Biochemist: The target is a bacterial polyketide cyclase / dehydrase and lipid transport protein, or possibly one domain of it.

Target sequence: MSCYNSVIVPAAIDDVWNEIRNFHRLDWGRPFITSVKAVGGLPGDCVGAKRVLNGAFEETLLDLDDANYSMQYSIDDGPEPVSQSSVSNYLGQIQLLPVTSDNTTFAQWMSEYTADDPQLVADFCNPIYAALLEALRDHFTAA

Starting antibody Fv, numbered sequentially along each chain: VH: QVQLVESGGGVVQPGGSLRLSCAASGFTFSKHDMHWVRQVPGKGLEWVAIINNDGSTKYYADSVQGRFTISRDNSKKTLFLRMNSLRAEDTAVYYCAKSEYILRSFDYWGQGTLVTVSS VL: DIQMTQSPSTLSASVGDRVTITCRASQGISFLLAWYQQKPGKAPKLLIYKATSLQSGVPSRFSGSGSGTEFTLTITSLQPEDFATYYCQQYRSEITFGQGTKVEIK

Predicted structure:
């Protein structure tokens, strides 16, 4: 089962990537993200870095590919329906691609998981990813 | 079952102060951002303030900025609103409200507590 | 701030009628809109979130539509318990509500 959301960000890909590549920094996620707590002591660009978003979503950075503008992470635990008892192997990925015609960025946010109720998870997660991608676009529009 | 119960409303003169409380139960209070929303009797709704799960981030409507303070005690599962320098336009029913973790629709509301500011 | 304007302010209807309430945002809010029902002396009750999604326990005669700046709440067959005031709310940015639409018995 999977989630998929995308947006066009009105900025060059390196600018967008530099804003999002630190796992511990989600300033671009305002007003939806109200706290990011780094856990375990690793920097946000180091594989294995752990974070807690909004006191509820526990996540681990699994891969950071600067050459291909790709970040992959896991949800290790969260509220229902994404708790560790309700989902397994929840993998999220943010992938950026350049839009060369106007020097903008195609940003996509994907996930895969196994769950007791896969559609309930998708209904919970897809709107969140859509809202956060809109916040990312707005972050660069206001700049 | 989620329950939110406000208290502390009453009649106060302009320039006065009140503290509202909201007792929460039926969910993990310390994992949720909490809000105050008010309603002038017979009129519409106005969002007042948000406090995040650990109290580190607070935002206020322009109409109350500098006069109201939102706070929480996670060990007692209680949300607070300290209202200072009260004005006649602050007269309203004040609701405690819970939003989802990221998206800010309000899935649960308290019954409200009436604050009346009059001479 | 994003202002939300509802129309009409008051609506008279009979049981069984189809009722439509419109909410307009002063700037784009995508799908980040909720609808509430409020009965006298009671707190608002969430009906619709993310513009079109029905909250658990809400009857299927309620539906939401729209995106961007214009949104609609529809009640396809009005019931006696549906006479209430309805509010829209945006949560794209600092939360704001529409002024409300009172649905009265004709």
């Amino acid at each position: 089962m999977s989630c998929y959301n995308s947006v066009i960000v009105p900025a060059a890909i390196d600018d967008v990537w530099n804003e999002i590549r630190n796992f511990h920094r989600l300033d671009w996620g305002r007003p939806f993200i109200t706290s990011v707590k780094a856990v375990g002591g690793l920097p946000g660009d180091c594989v294995g870095a752990k974070r807690v978003l909004n006191g509820a979503f526990e996540e681990t950075l699994l891969d950071l590919d600067d050459a291909n503008y790709s970040m992959q992470y896991s949800i290790d635990d969260g509220p229902e329906p994404v708790s560790q008892s309700s989902v397994s192997n929840y993998l999220g990925q943010i992938q950026l691609l350049p839009v060369t015609s106007d020097n903008t960025t195609f940003a996509q946010w994907m996930s895969e998981y196994t769950a007791d109720d896969p559609q309930l998870v998708a209904d919970f997660c897809n709107p969140i990813y859509a809202a956060l991608l809109e916040a990312l676009r707005d972050h660069f529009t206001a700049a | 079952q989620v329950q939110l119960v406000e208290s502390g409303g009453g009649v106060v003169q302009p320039g006065g102060s009140l503290r509202l409380s909201c007792a929460a139960s039926g969910f993990t209070f310390s994992k949720h951002d909490m809000h105050w929303v008010r309603q002038v009797p017979g009129k519409g709704l106005e969002w007042v303030a948000i406090i995040n799960n650990d109290g580190s981030t607070k935002y206020y409507a322009d109409s109350v900025q500098g006069r109201f303070t939102i706070s929480r005690d996670n060990s007692k599962k209680t949300l607070f609103l300290r209202m200072n320098s009260l004005r006649a336009e602050d007269t309203a029913v004040y609701y405690c409200a819970k939003s989802e973790y990221i998206l800010r629709s309000f899935d649960y509301w308290g019954q409200g507590t009436l604050v009346t500011v009059s001479s | 701030d994003i202002q939300m304007t509802q129309s009409p302010s008051t609506l008279s209807a009979s049981v069984g009628d189809r009722v439509t309430i419109t909410c307009r945002a002063s700037q784009g809010i995508s799908f980040l809109l909720a609808w509430y029902q409020q009965k006298p002396g009671k707190a608002p009750k969430l009906l619709i979130y993310k513009a079109t999604s029905l909250q658990s326990g809400v009857p299927s005669r309620f539906s939401g539509s729209g995106s961007g700046t214009e949104f609609t709440l529809t009640i396809t067959s009005l019931q006696p318990e549906d006479f209430a005031t309805y509010y829209c709310q945006q949560y794209r940015s600092e939360i704001t509500f529409g002024q409300g639409t009172k649905v009265e018995i004709k």

Every structure and every effect on binding here is computed, not measured.

What happens with glutamine in place of H:Arg104, in the heavy chain's CDR-H3?

Structural biologist: That variant is predicted to bind worse than its parent, the best design so far. The arginine hydrogen-bonds to the backbone of Phe32 in a target loop, whereas glutamine only grazes the target's Thr34. The shorter side chain probably cannot reach that backbone.

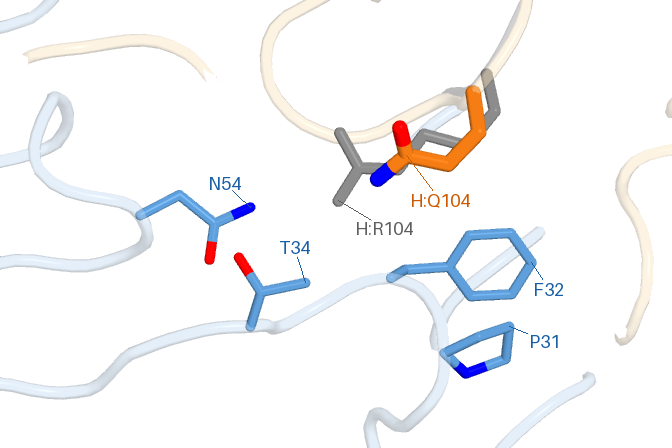
Glutamine (orange) in place of H:Arg104 (gray), with target residues Pro31, Phe32, Thr34 and Asn54 in blue. Only one of the repeated predictions is pictured each time, with dashes for its possible hydrogen bonds; some don't hold up in repeat predictions, and the text doesn't count them.

Biochemist: And phenylalanine in place of H:Ile102, in the same CDR?

Structural biologist: It ranks worse. Isoleucine packs against the target's Phe32, Asn54, Phe57 and Ile128, a mostly hydrophobic patch where loops, a strand and a helix meet. Phenylalanine keeps those neighbors and adds Ile33, so lost contacts are not the explanation. A flat ring may fit less comfortably than a compact, branched chain.

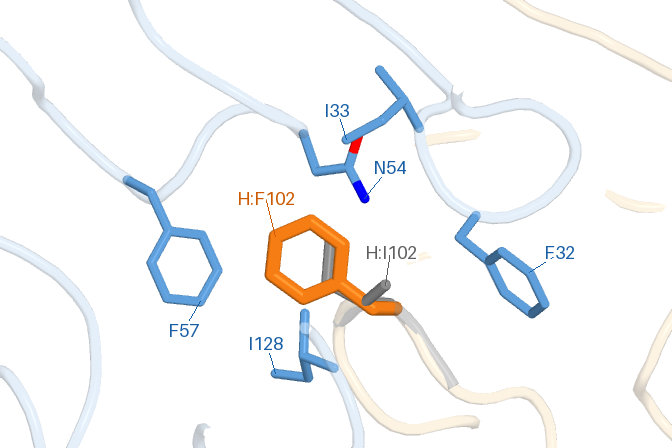
Phenylalanine in place of H:Ile102, beside target Phe32, Ile33, Asn54, Phe57 and Ile128.

Biochemist: What about histidine in place of H:Ile102, together with arginine in place of L:Ser30 in the light chain's CDR-L1?

Structural biologist: Predicted affinity is far lower, and the complex has no reliable model. In the parent, the serine only brushes the target's Glu134, while the isoleucine sits among hydrophobic side chains. I suspect the polar histidine ring, but the two swaps cannot be separated here.

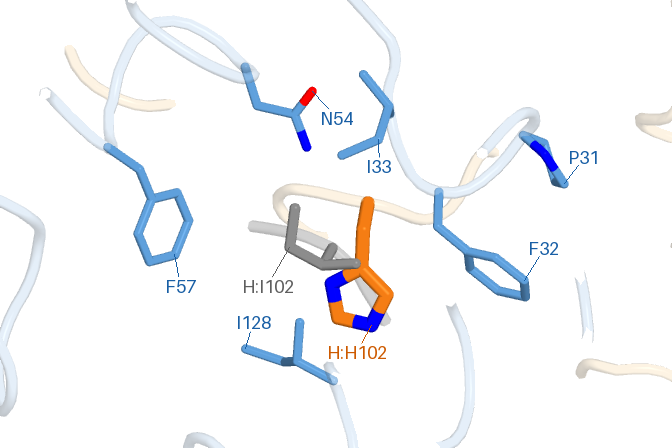
Histidine in place of H:Ile102, with target Phe32, Ile33, Asn54, Phe57 and Ile128.

Biochemist: How does isoleucine do in place of H:Leu103, also in CDR-H3?

Structural biologist: It scores far below the parent. Leucine lies against the target's Phe32 and the helix residues Pro127 and Ile128, and with isoleucine the antibody cannot be placed with confidence. The two are equal in size and similarly hydrophobic, so shape is the likely issue: isoleucine branches closer to the backbone.

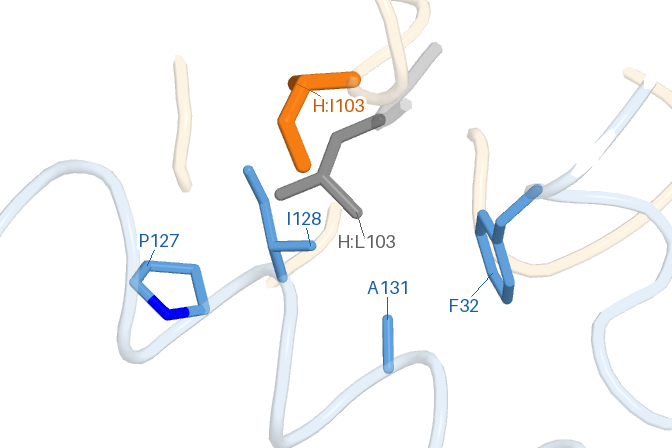
Isoleucine in place of H:Leu103, near target Phe32, Pro127, Ile128 and Ala131.

Biochemist: Then tryptophan in place of H:Leu103?

Structural biologist: That swap is predicted to weaken binding. Tryptophan keeps leucine's partners and also reaches the target's Ala131, but packing disappears elsewhere: H:Ile102 loses Asn54, L:Phe31 loses Ala130 and L:Lys50 loses Pro127. The bulky ring seems to make room at its neighbors' expense.

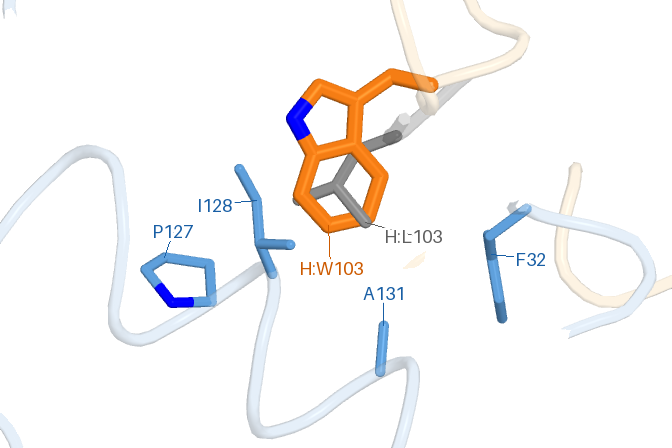
Tryptophan in place of H:Leu103, among target Phe32, Pro127, Ile128 and Ala131.

Biochemist: In CDR-H2, what comes of tyrosine in place of H:Thr57?

Structural biologist: It ranks about level with the parent. Threonine hydrogen-bonds to the backbone of the target's Thr34, while tyrosine instead rests against Thr34 and Arg30. The new packing may roughly repay the lost bond. The parent keeps its threonine.

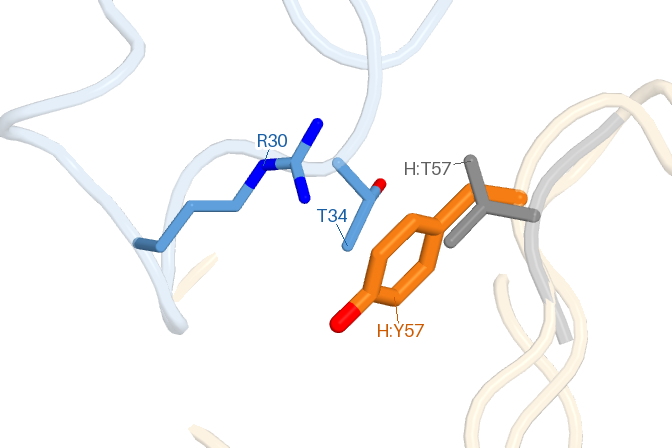
Tyrosine in place of H:Thr57, next to target Arg30 and Thr34.

Biochemist: And tyrosine in place of H:Ile102?

Structural biologist: This one is predicted to bind much worse. Isoleucine's packing around the target's Phe32, Phe57 and Ile128 gives way to a pose too uncertain to read. Tyrosine has the ring that already fared poorly as phenylalanine, plus a hydroxyl that may find no partner there.

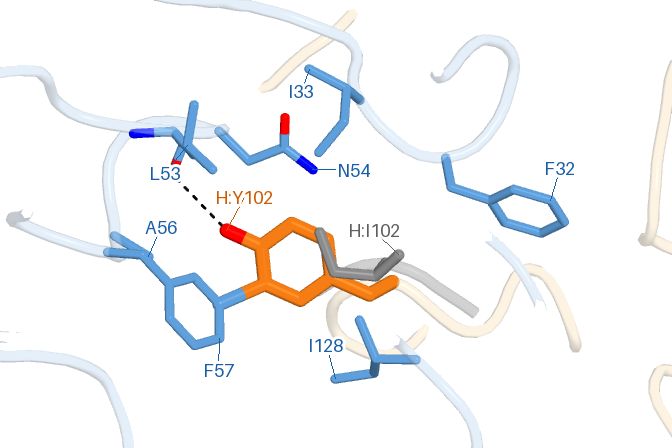
Tyrosine in place of H:Ile102, with target Phe32, Leu53, Asn54, Phe57 and Ile128.

Biochemist: Suppose we take lysine in place of L:Ser30, along with threonine in place of L:Ser93 in CDR-L3?

Structural biologist: Predicted affinity is essentially unchanged. Where serine hardly meets the target's Glu134, lysine packs against it and forms a salt bridge, but also comes near the like-charged Arg137. Position 93 makes only glancing contact, with the target's Pro31 before and Asp138 as well afterward. L:Leu32 also loses its packing against the target's Phe32. Gains and losses may cancel, and neither swap is kept.

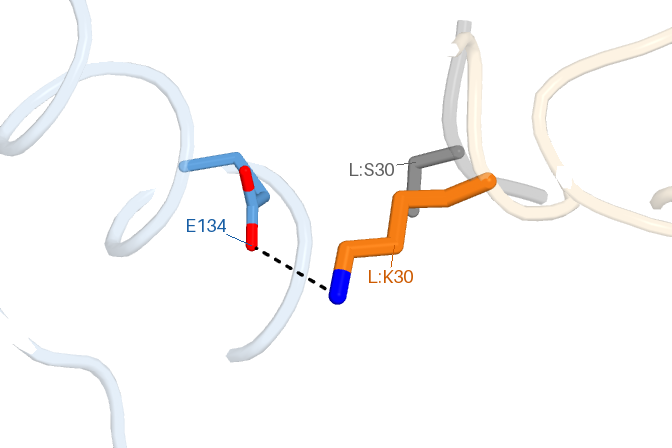
Lysine in place of L:Ser30, beside target Glu134.

Biochemist: What does threonine do in place of H:Ile102?

Structural biologist: It ranks far worse, and no trustworthy pose emerges. Threonine branches as isoleucine does, but is smaller and polar, so it probably covers the target's Phe32, Phe57 and Ile128 poorly. Taken with the rings, this suggests the site needs both the right size and a nonpolar surface.

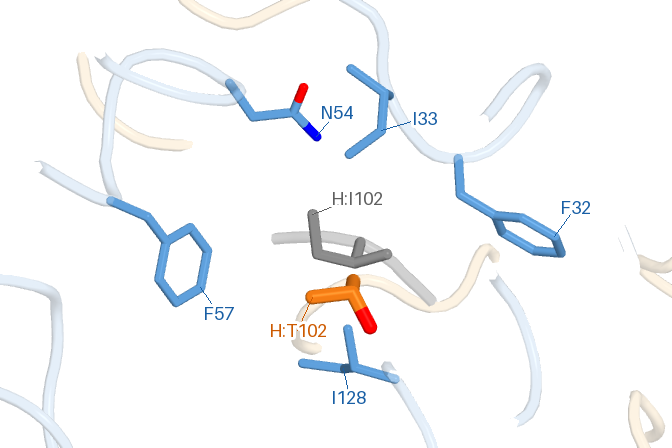
Threonine in place of H:Ile102, laid onto the parent's pose, with target Phe32, Ile33, Asn54, Phe57 and Ile128.

Biochemist: How about glycine in place of L:Lys50, in CDR-L2?

Structural biologist: The swap is predicted to strengthen binding, and this variant becomes the parent. Lysine hydrogen-bonds to the backbone of the target's Asp123 and leans on Pro127, whereas glycine makes no lasting contact. The contacts alone do not explain the gain. Perhaps confining a long, charged side chain there costs more than it returns.

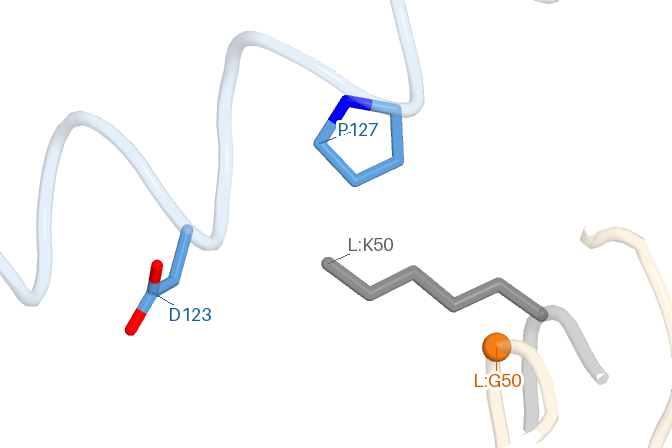
Glycine in place of L:Lys50, near target Asp123 and Pro127.

Biochemist: And lysine in place of L:Arg92, in CDR-L3?

Structural biologist: That scores above the parent and is carried forward. Arginine packs against Glu134 on the target's helix and forms salt bridges with it and Asp138, while sitting close to the positive Arg137. Lysine retains the Asp138 bridge and remains near Arg137, but lets go of Glu134. The advantage is not evident from those contacts, though a slimmer charged tip may fit this mixed patch more easily.

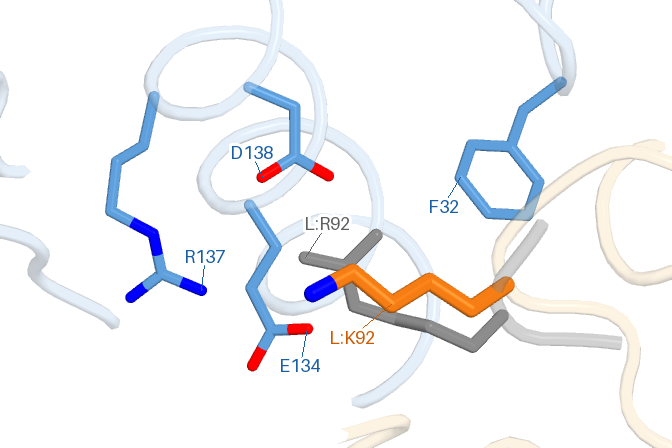
Lysine in place of L:Arg92, with target Phe32, Glu134, Arg137 and Asp138.

Biochemist: What follows from alanine in place of H:Leu103, combined with glycine in place of L:Phe31 in CDR-L1?

Structural biologist: The pair is predicted to bind far worse, leaving no dependable model. In the parent, leucine covers the target's Phe32, Pro127 and Ile128, and phenylalanine covers Pro127 and Ala130. Shrinking both presumably strips much of the hydrophobic contact from that helix, though each swap's share is unknown.

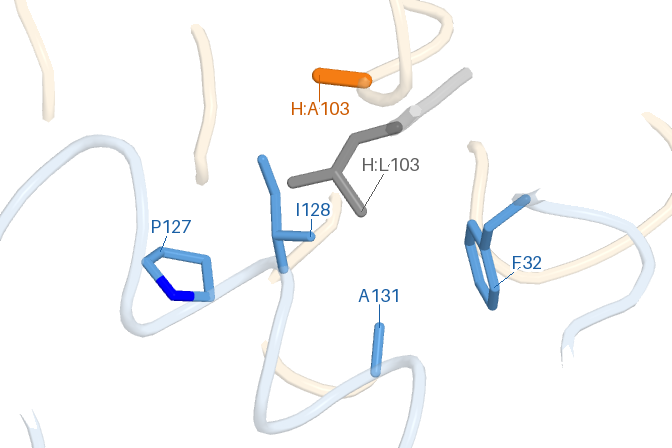
Alanine in place of H:Leu103, facing target Phe32, Pro127, Ile128 and Ala131.

Biochemist: And histidine in place of L:Phe31, on its own?

Structural biologist: It scores about the same as the parent, so phenylalanine stays. Histidine gives up the packing against the target's Pro127 and Ala130 and finds no steady replacement. That packing therefore seems to contribute little. It also casts more suspicion on the alanine in the previous variant, although glycine could have effects that histidine does not.

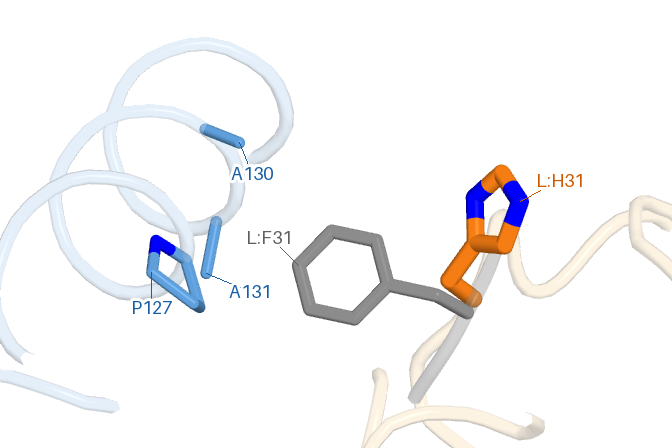
Histidine in place of L:Phe31, near target Pro127, Ala130 and Ala131.

Biochemist: What about aspartate in place of H:Asn52 in CDR-H2, with asparagine in place of H:Ile102?

Structural biologist: Predicted affinity is much lower, and the binding arrangement is unresolved. H:Asn52 packs against the target's Thr34 and hydrogen-bonds to its backbone, and aspartate brings a negative charge to that spot. At position 102, asparagine puts a polar amide against the target's Phe32, Phe57 and Ile128. The latter would fit the earlier losses at that position, but either swap could contribute.

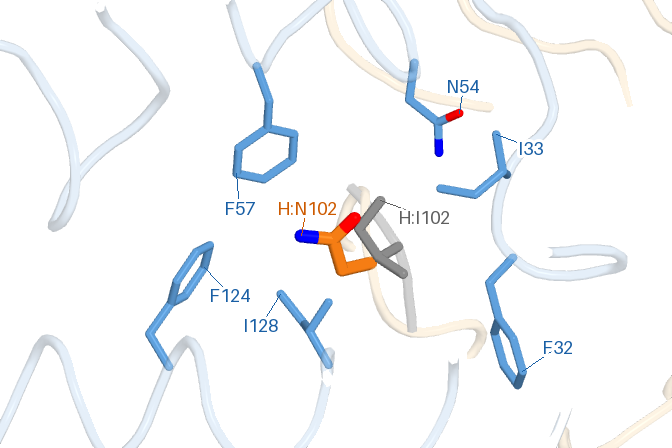
Asparagine in place of H:Ile102, laid onto the parent's pose, with target Phe32, Asn54, Phe57, Phe124 and Ile128.

Biochemist: And serine in place of H:Asn52, with glutamine in place of H:Asp107 in CDR-H3?

Structural biologist: This variant ranks better, and both swaps pass into the new parent. Serine still packs against the target's Thr34 but lacks asparagine's backbone hydrogen bond. Position 107 has no steady contact with the target before or after. The contacts leave the improvement unexplained: the smaller serine or the removal of a negative charge might help, and neither can be credited alone.

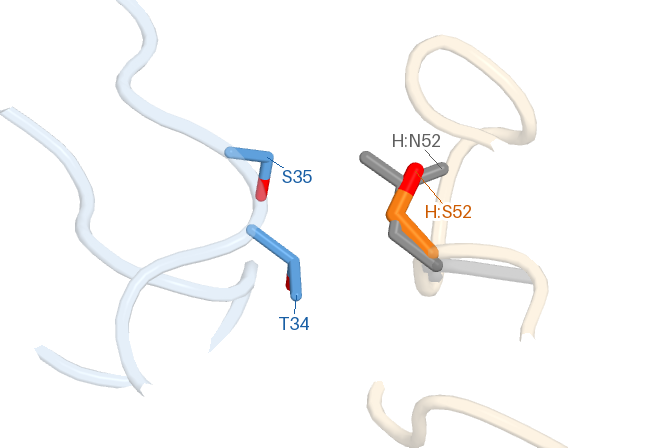
Serine in place of H:Asn52, beside target Thr34 and Ser35.

Biochemist: What happens with glycine in place of H:Asp33 in CDR-H1, plus arginine in place of H:Ser56 in CDR-H2?

Structural biologist: Together they are predicted to weaken binding greatly, and no convincing pose remains. The aspartate hydrogen-bonds to and packs against the target's Thr34, while the serine just skims Thr34 and Ser35. Glycine may remove an anchor, arginine may crowd that loop, or both. The parent stands.

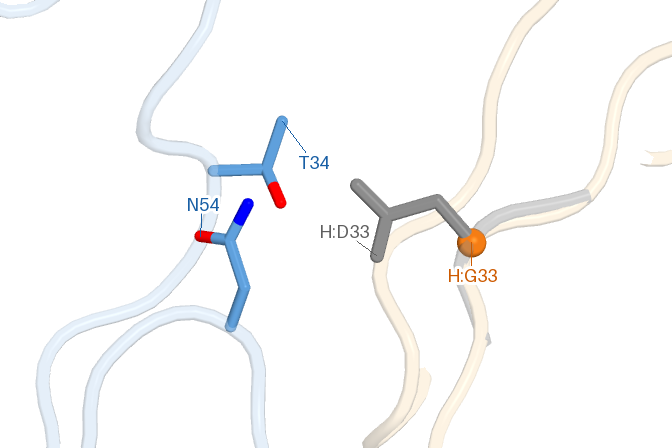
Glycine in place of H:Asp33, laid onto the parent's pose, with target Thr34 and Asn54.

Biochemist: Which design comes out best overall?

Structural biologist: The one with glycine in place of L:Lys50, lysine in place of L:Arg92, serine in place of H:Asn52 and glutamine in place of H:Asp107. It is predicted to bind far better than the starting antibody, and its interface is modelled with confidence.

Its sequence is: VH: QVQLVESGGGVVQPGGSLRLSCAASGFTFSKHDMHWVRQVPGKGLEWVAIISNDGSTKYYADSVQGRFTISRDNSKKTLFLRMNSLRAEDTAVYYCAKSEYILRSFQYWGQGTLVTVSS VL: DIQMTQSPSTLSASVGDRVTITCRASQGISFLLAWYQQKPGKAPKLLIYGATSLQSGVPSRFSGSGSGTEFTLTITSLQPEDFATYYCQQYKSEITFGQGTKVEIK

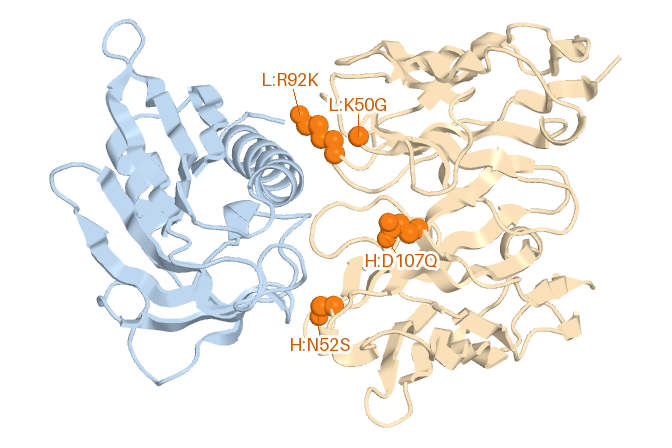
The final complex, with the target in pale blue, the binder in pale orange and the side chains that differ from the start as orange spheres.

Biochemist: So what does this target want from a binder?

Structural biologist: The predictions favor a closely fitted aliphatic core, with H:Ile102 and H:Leu103 against the target's Phe32, Phe57, Pro127 and Ile128. Beside them, H:Tyr101 packs on the target's Ala56, Phe57 and Pro79, and the long H:Arg104 reaches the backbone of Phe32.

Along the target's loop, the model has hydrogen bonds from H:Asp33 and H:Thr57 to Thr34, H:Asn53 to Ser35 and H:Tyr59 to Arg30, with a small serine at H:52. On the helix, the predictions prefer lysine at L:92, paired with the target's Asp138, and glycine over lysine at L:50. Positions H:57 and L:31 appear more forgiving.

They argue against rings or polar groups at H:102, extra bulk or altered branching at H:103, and glutamine at H:104. They also caution against adding contacts for their own sake: larger core residues touch more of the target yet rank worse, while every variant carried forward gives up a hydrogen bond or salt bridge.